# Antibody Fv variants against YfcL

The target is the YfcL protein from Alteromonadaceae, possibly a single domain of it. The site is a mostly helical surface with a connecting loop, plus the nearby N-terminus. It has a hydrophobic patch bordered by polar and charged side chains.

Target sequence: MTEQQFIAYIEEIEQHFHQTVAEGSEQELFVSSYLNGHFDLMVSRALNLGIYSTEALDKAVRESLQQAFDNKELEPDDQQQVIRLWQRLNP

Starting Fv: VH: EVQLVESGGGLVKPGGSLRLSCAASGFTFSDYLMHWVRQTPEKRLEWVATINPSGSTTYFPDSVKGRFTISRDNAKNSLYLQMNSLRAEDTAVYYCARQGGSTGEEPSPVMIVWGQGTTVTVSS VL: DIVMTQTPLSLSVTPGQPASISCKSSQRVLEFFGETFLNWYLQKPGQSPQLLIYYVSKRASGVPDRFSGSGSGTDFTLKISRVEAEDVGVYYCMQGDKSQITFGGGTKVEIK

Here is the predicted structure of the unmutated complex.
């Protein structure tokens, strides 16, 4: 996709994060904020490399999350909630 | 056929200015990141500048930051390098380069297409 | 800044013999979406640089399979299994982070 299309895709996902801040439970906020941090970092790297690919971004987000899970940053139940959220936001 | 043609090189005194141009053809210029890379007389390659497709974001190494400006005119399929406060160490062959594909499963953000270069000599 | 150090600075190779070029970075080369952003370029006499290898080991279009790349982290190698006359030129490694694109110093390959 073009740079403009990639940025529009990014902005649509950011809107879902913002909506969770307004409407979410404490657990939903925790899960969403966790994913948002990983997403923002991967988006920044993609843009710095000039990569406008939702497939590459998805792979980068999943790898970033898996590395954090391997470092035992989250309990298994929380890990699953983060993965399910990403699947819902990025079908 | 994809082509990049640099122009505007020449002899300039230290402290002077020069503007390089790169004319692009054979591809949709506005879709690609563009770079300037220089090759010194010692044959070292040095990255000089990068500009994103829209022209809104630019990148420079510290060695030229504040002295060089990169710009593009997508309507004219043209890339520019404005070089100010030139120094002897800026003497080089200047290439423009197009980055590779940025989409799909295997984007390759590498400099794939290079021009033939234009020579800049900074000397008293 | 990430410094890319190539060794040797020059090689004189008998046709048909192998060649090996080392590229070492001062810091770990960027990884993103499972790929390491380390590339190799060849500049033949009188020509502009051309892409040879990207993502450490992937050959660019039209590059013969006698060229291979390997490595990880900070240590990378380009190998030519059988050097031919058309392989003469200067080889450069490159790491590709937009905030800091850097090239190795180059390795000149000659036929003796």

Every structure and binding outcome here comes from computation, and none is measured. Binder residues are marked HC (heavy chain) or LC (light chain), and unmarked residues belong to the target. Numbering is sequential along each chain and follows no antibody scheme. Each candidate is built on and compared with the reference, meaning the best design so far.

In the starting design, CDR-L1 covers the patch around target L49 and I51 with LC L30, LC F32, LC F33 and LC F37. CDR-H3 runs along the target loop around Y52, and CDR-H2 hydrogen-bonds to E3 and N48.

1. The predicted outcome of LC F33Y is no real change in binding. Both rings lie against target I51, A56, K59 and A60, although the tyrosine variant lacks a backbone hydrogen bond to K59. The aromatic ring appears to do the work, with no net benefit from the hydroxyl. The starting design remains the reference.

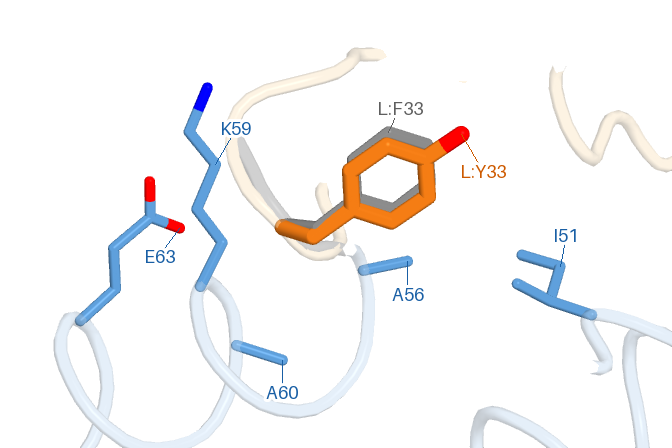
LC F33Y by target I51, A56, K59, A60 and E63, with the old side chain gray, the new one orange and target residues blue. Dashes in these pictures mark polar contacts in a single prediction; the description keeps to bonds found in a majority of the models.

2. Modelled binding after HC G104R + HC P109L is far weaker. In the reference CDR-H3, the backbone of HC G104 hydrogen-bonds to target S53, and HC P109 rests on I51. The candidate cannot be placed reliably, so its contacts offer no explanation. Replacing glycine and proline with larger residues may reshape the loop, but neither swap can be singled out. Both are dropped.

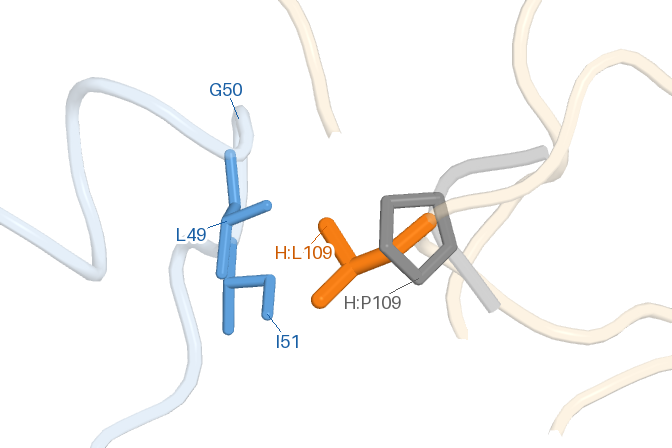
HC P109L, overlaid on the reference pose, with target L49, G50 and I51.

3. Note on LC G96H: predicted binding goes up. This CDR-L3 glycine only grazes target L49, whereas histidine packs against it. HC P109 also gains contact with L49, while HC L33 eases away from G50 and Y52, and HC S102 loses its packing on Y52. Better coverage of the leucine plausibly outweighs those losses. LC H96 joins the reference.

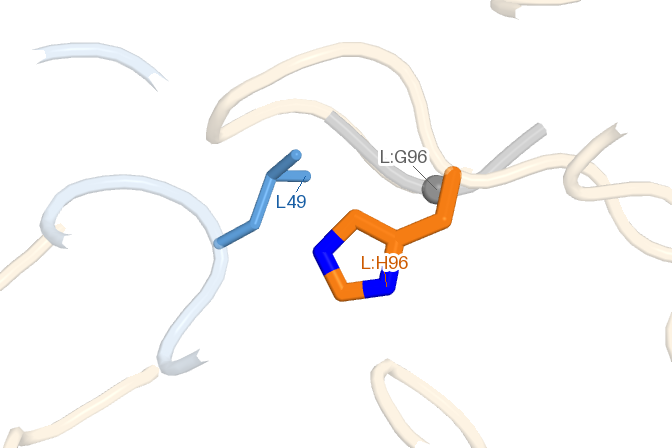
LC G96H beside target L49.

4. If we introduce LC F33T + LC H96D, we can expect looser binding. LC F33 now sits on target I51 and A56. Threonine contacts A56, K59 and A60, with a backbone hydrogen bond to K59, but misses I51, and the aspartate scarcely reaches L49. New contacts from HC L33 and HC S102 around Y52 do not compensate. Both swaps uncover hydrophobic residues, so either could be responsible, and neither is kept.

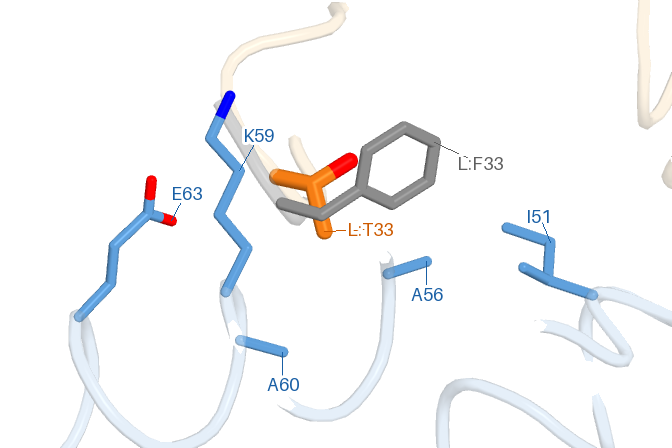
LC F33T with target I51, A56, K59, A60 and E63.

5. Per the model, LC F33L moves binding downward from the reference. Leucine touches target A56, K59 and A60 but gives up I51. HC P109 loses I51 too, though HC S102 regains packing on Y52. Hydrophobicity alone seems insufficient here, and an aromatic ring probably supplies the reach to I51. The reference stands.

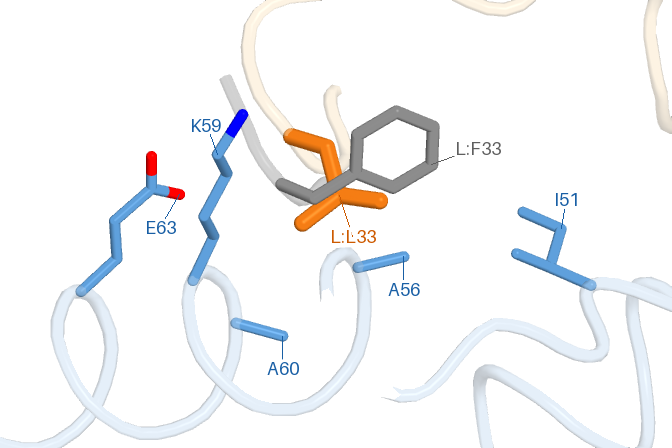
LC F33L with target I51, A56, K59, A60 and E63.

6. Incorporating HC P53L is predicted to reduce affinity sharply. The proline fits against target E3 and Y52, and the leucine candidate has no dependable pose to compare. Proline may hold the CDR-H2 turn that presents its neighbours to E3, which a larger, more flexible residue could upset. HC P53 stays.

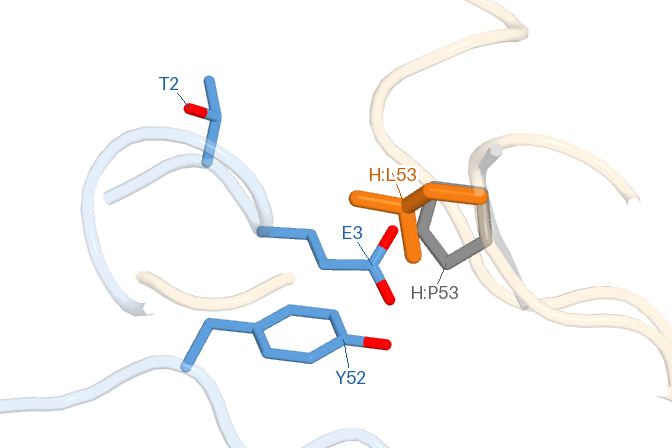
HC P53L, overlaid on the reference pose, with target T2, E3 and Y52.

7. The computed outcome of HC S54N + LC S99F is essentially unchanged binding. The backbone hydrogen bond from HC S54 to target E3 gives way to a glancing contact. LC S99 only brushes N48, and phenylalanine finds no consistent partner. LC K98 also comes near the like-charged R45. These changes look mildly unfavorable, so the contacts do not fully explain the tie. Neither swap is carried forward.

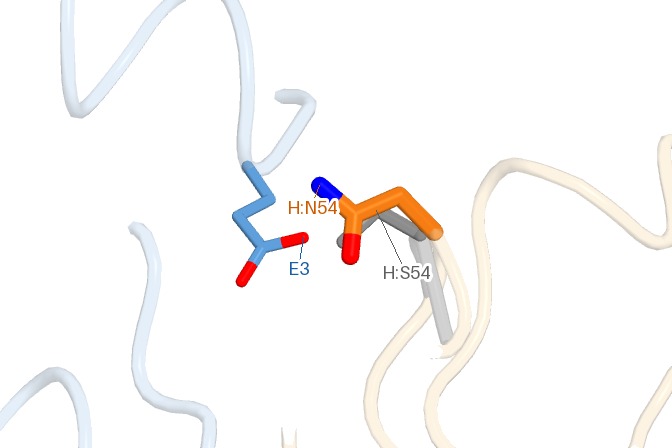
HC S54N beside target E3.

8. Predicted binding after HC L33N + HC P109A is stronger. In CDR-H1, a leucine that hardly meets target G50 and Y52 becomes an asparagine that hydrogen-bonds to Y52. Alanine keeps the proline's contacts with L49 and I51. Nearby, HC Q99 takes over from HC S108 in bonding to the G50 backbone, and HC S108 settles against I51. The new polar contact and the adjusted CDR-H3 may both contribute. Both swaps enter the reference.

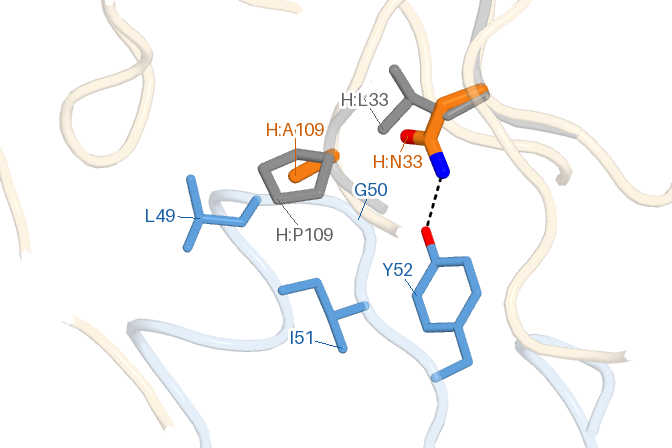
HC L33N + HC P109A with target L49, G50, I51 and Y52.

9. Note on HC S102W + LC F33V: computed binding goes down steeply. The serine packs against target Y52 and hydrogen-bonds to its backbone, while tryptophan lies on S53 instead. Valine touches A56 and A60 and makes a backbone hydrogen bond to K59, but falls short of I51. HC Q99 loses its bond to G50, and HC A109 leaves I51. The pair apparently loosens the hold on the target loop from both chains, and is dropped.

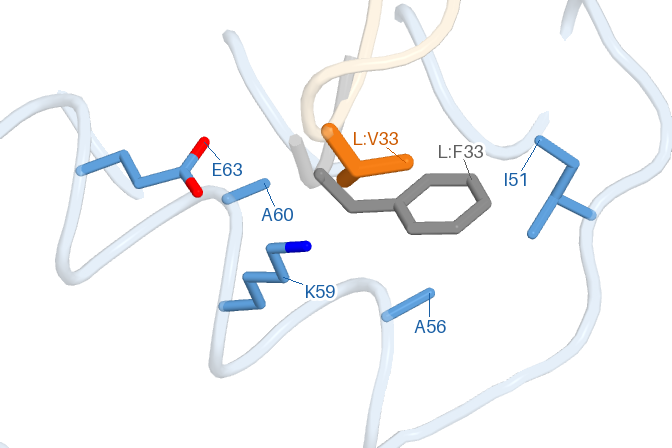
LC F33V with target I51, A56, K59, A60 and E63.

10. If we introduce LC F32E + LC G34N, the model shows looser binding. LC F32 nestles among target M42, R45, A46, L49, I51 and A60, whereas glutamate keeps only R45, forming a salt bridge. LC G34 skims E63, and its replacement rests on K59. LC F33 picks up R45, A46 and L49, but CDR-H3 loses contacts with L49, G50 and I51. The salt bridge probably cannot repay the lost nonpolar burial, although the glycine swap may share the cost. The reference is unchanged.

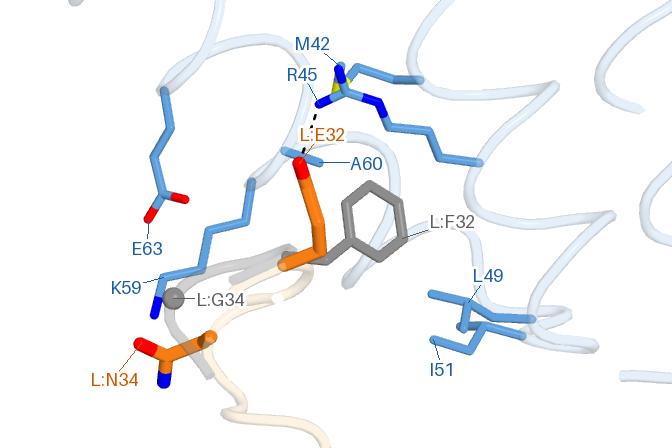
LC F32E + LC G34N with target M42, R45, L49, I51, K59, A60 and E63.

11. Per the model, binding after HC N33Y + LC F33M falls far below the reference. The swaps remove the asparagine bonded to target Y52 and the ring lying on I51 and A56. No trustworthy pose emerges, so the contacts cannot show which matters more. Neither swap is retained.

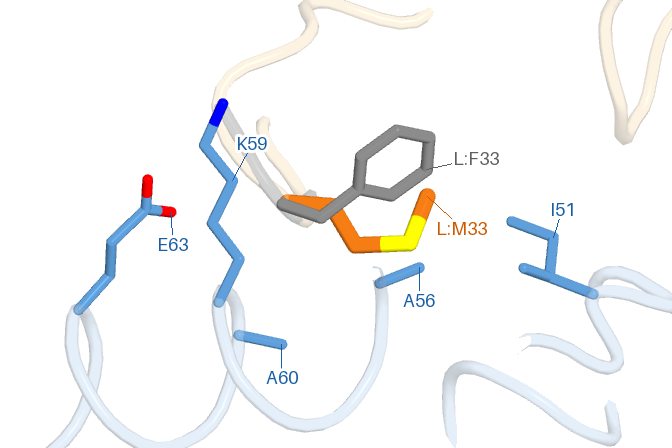
LC F33M with target I51, A56, K59, A60 and E63.

12. Incorporating HC N33F is expected to reduce affinity greatly. Phenylalanine presses against target G50 and Y52 but cannot make the asparagine's hydrogen bond. HC N52 and HC P53 lose their packing on E3, and HC Q99 its bond to G50, while HC Y59 gains packing on N48. The ring likely takes too much room and displaces its neighbours, which could also apply to tyrosine in candidate 11. HC N33 stays.

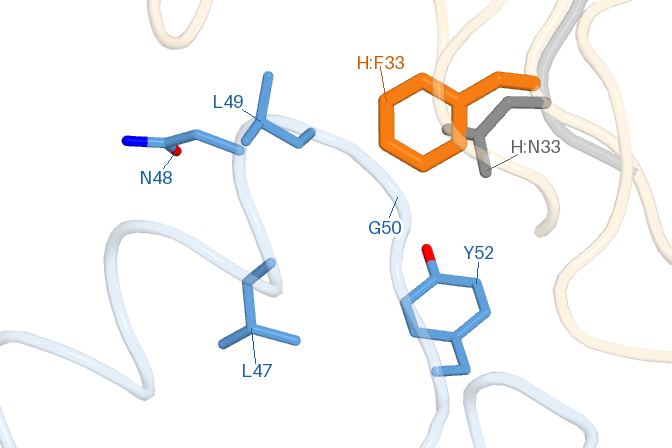
HC N33F with target L47, N48, L49, G50 and Y52.

13. The predicted outcome of HC N33W + HC E106Y is a large loss of binding. In the reference, HC N33 bonds to target Y52 and HC E106 has no lasting target contact. The candidate's pose is too uncertain to interpret. Crowding by tryptophan would fit the other aromatic swaps at this position, though an effect of HC E106Y on CDR-H3 cannot be excluded. Both are dropped.

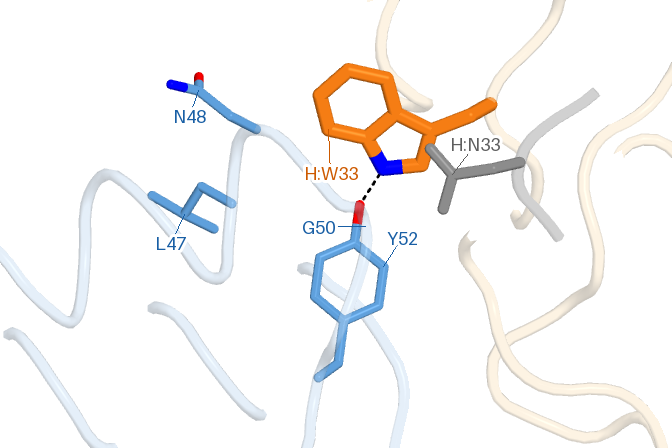
HC N33W with target L47, N48, G50 and Y52.

14. Modelled binding after HC A109N is weaker. Alanine touches target L49 and I51, asparagine keeps only I51, and neighbouring HC S108 comes off I51. A larger, polar amide seems less suited to this hydrophobic spot than a compact nonpolar side chain. The reference keeps HC A109.

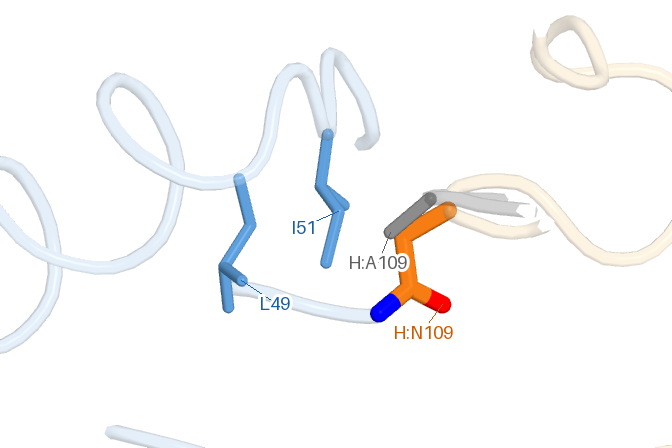
HC A109N beside target L49 and I51.

15. Note on HC S108L + LC K98E: predicted binding goes up. The lysine makes only marginal contact with target N48 and L49. Glutamate packs against R45 and N48, forming a salt bridge with the first and a hydrogen bond with the second. Leucine keeps the serine's contact with I51 and offers it more nonpolar surface. HC S102 adds a backbone-to-backbone hydrogen bond with M1, while HC A109 loses L49. Charge pairing and hydrophobic packing may both help, and both swaps are kept.

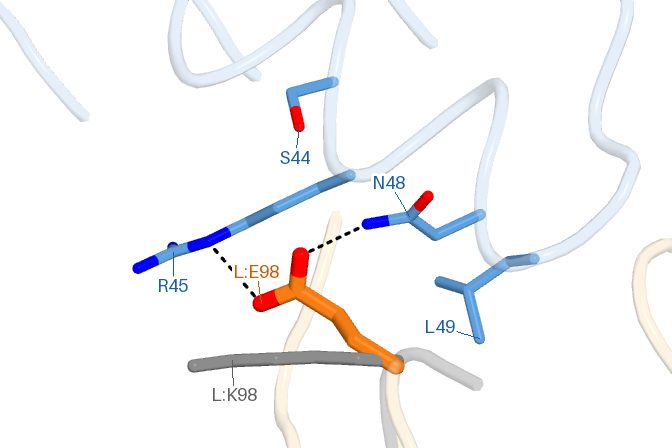
LC K98E with target S44, R45, N48 and L49.

Candidate 15 is the best design overall, with predicted binding far stronger than the starting Fv. It carries HC L33N + HC S108L + HC P109A + LC G96H + LC K98E.

Final Fv: VH: EVQLVESGGGLVKPGGSLRLSCAASGFTFSDYNMHWVRQTPEKRLEWVATINPSGSTTYFPDSVKGRFTISRDNAKNSLYLQMNSLRAEDTAVYYCARQGGSTGEEPLAVMIVWGQGTTVTVSS VL: DIVMTQTPLSLSVTPGQPASISCKSSQRVLEFFGETFLNWYLQKPGQSPQLLIYYVSKRASGVPDRFSGSGSGTDFTLKISRVEAEDVGVYYCMQHDESQITFGGGTKVEIK

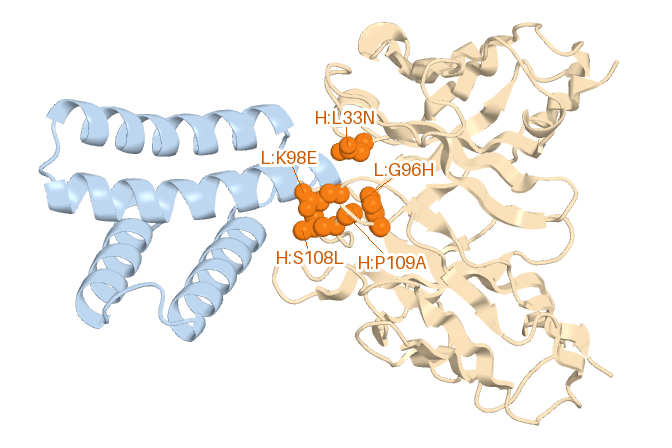
The whole final complex, with the target pale blue, the binder pale orange and side chains that differ from the start as orange spheres.

Against this target, the predictions favor thorough coverage of L49 and I51. That means phenylalanine at LC 32, an aromatic ring at LC 33 and histidine at LC 96, supported by LC L30 and LC F37. From CDR-H3, leucine at HC 108 and a compact nonpolar residue at HC 109 meet I51.

Around that patch, they favor matched polar partners: asparagine at HC 33 for Y52, glutamate at LC 98 for R45 and N48, and HC Q99 and HC S102 for the loop backbone. Proline at HC 53 sits between the CDR-H2 residues that bond to E3. The gains involving HC 33, HC 108, HC 109 and LC 98 come from paired swaps, so their individual shares are uncertain.

The predictions argue against aromatic bulk at HC 33, leucine at HC 53, a polar amide at HC 109 and non-aromatic residues at LC 33. On the less direct evidence of paired swaps, they also discourage acidic residues at LC 32 or LC 96 and large side chains at HC 102 or HC 104.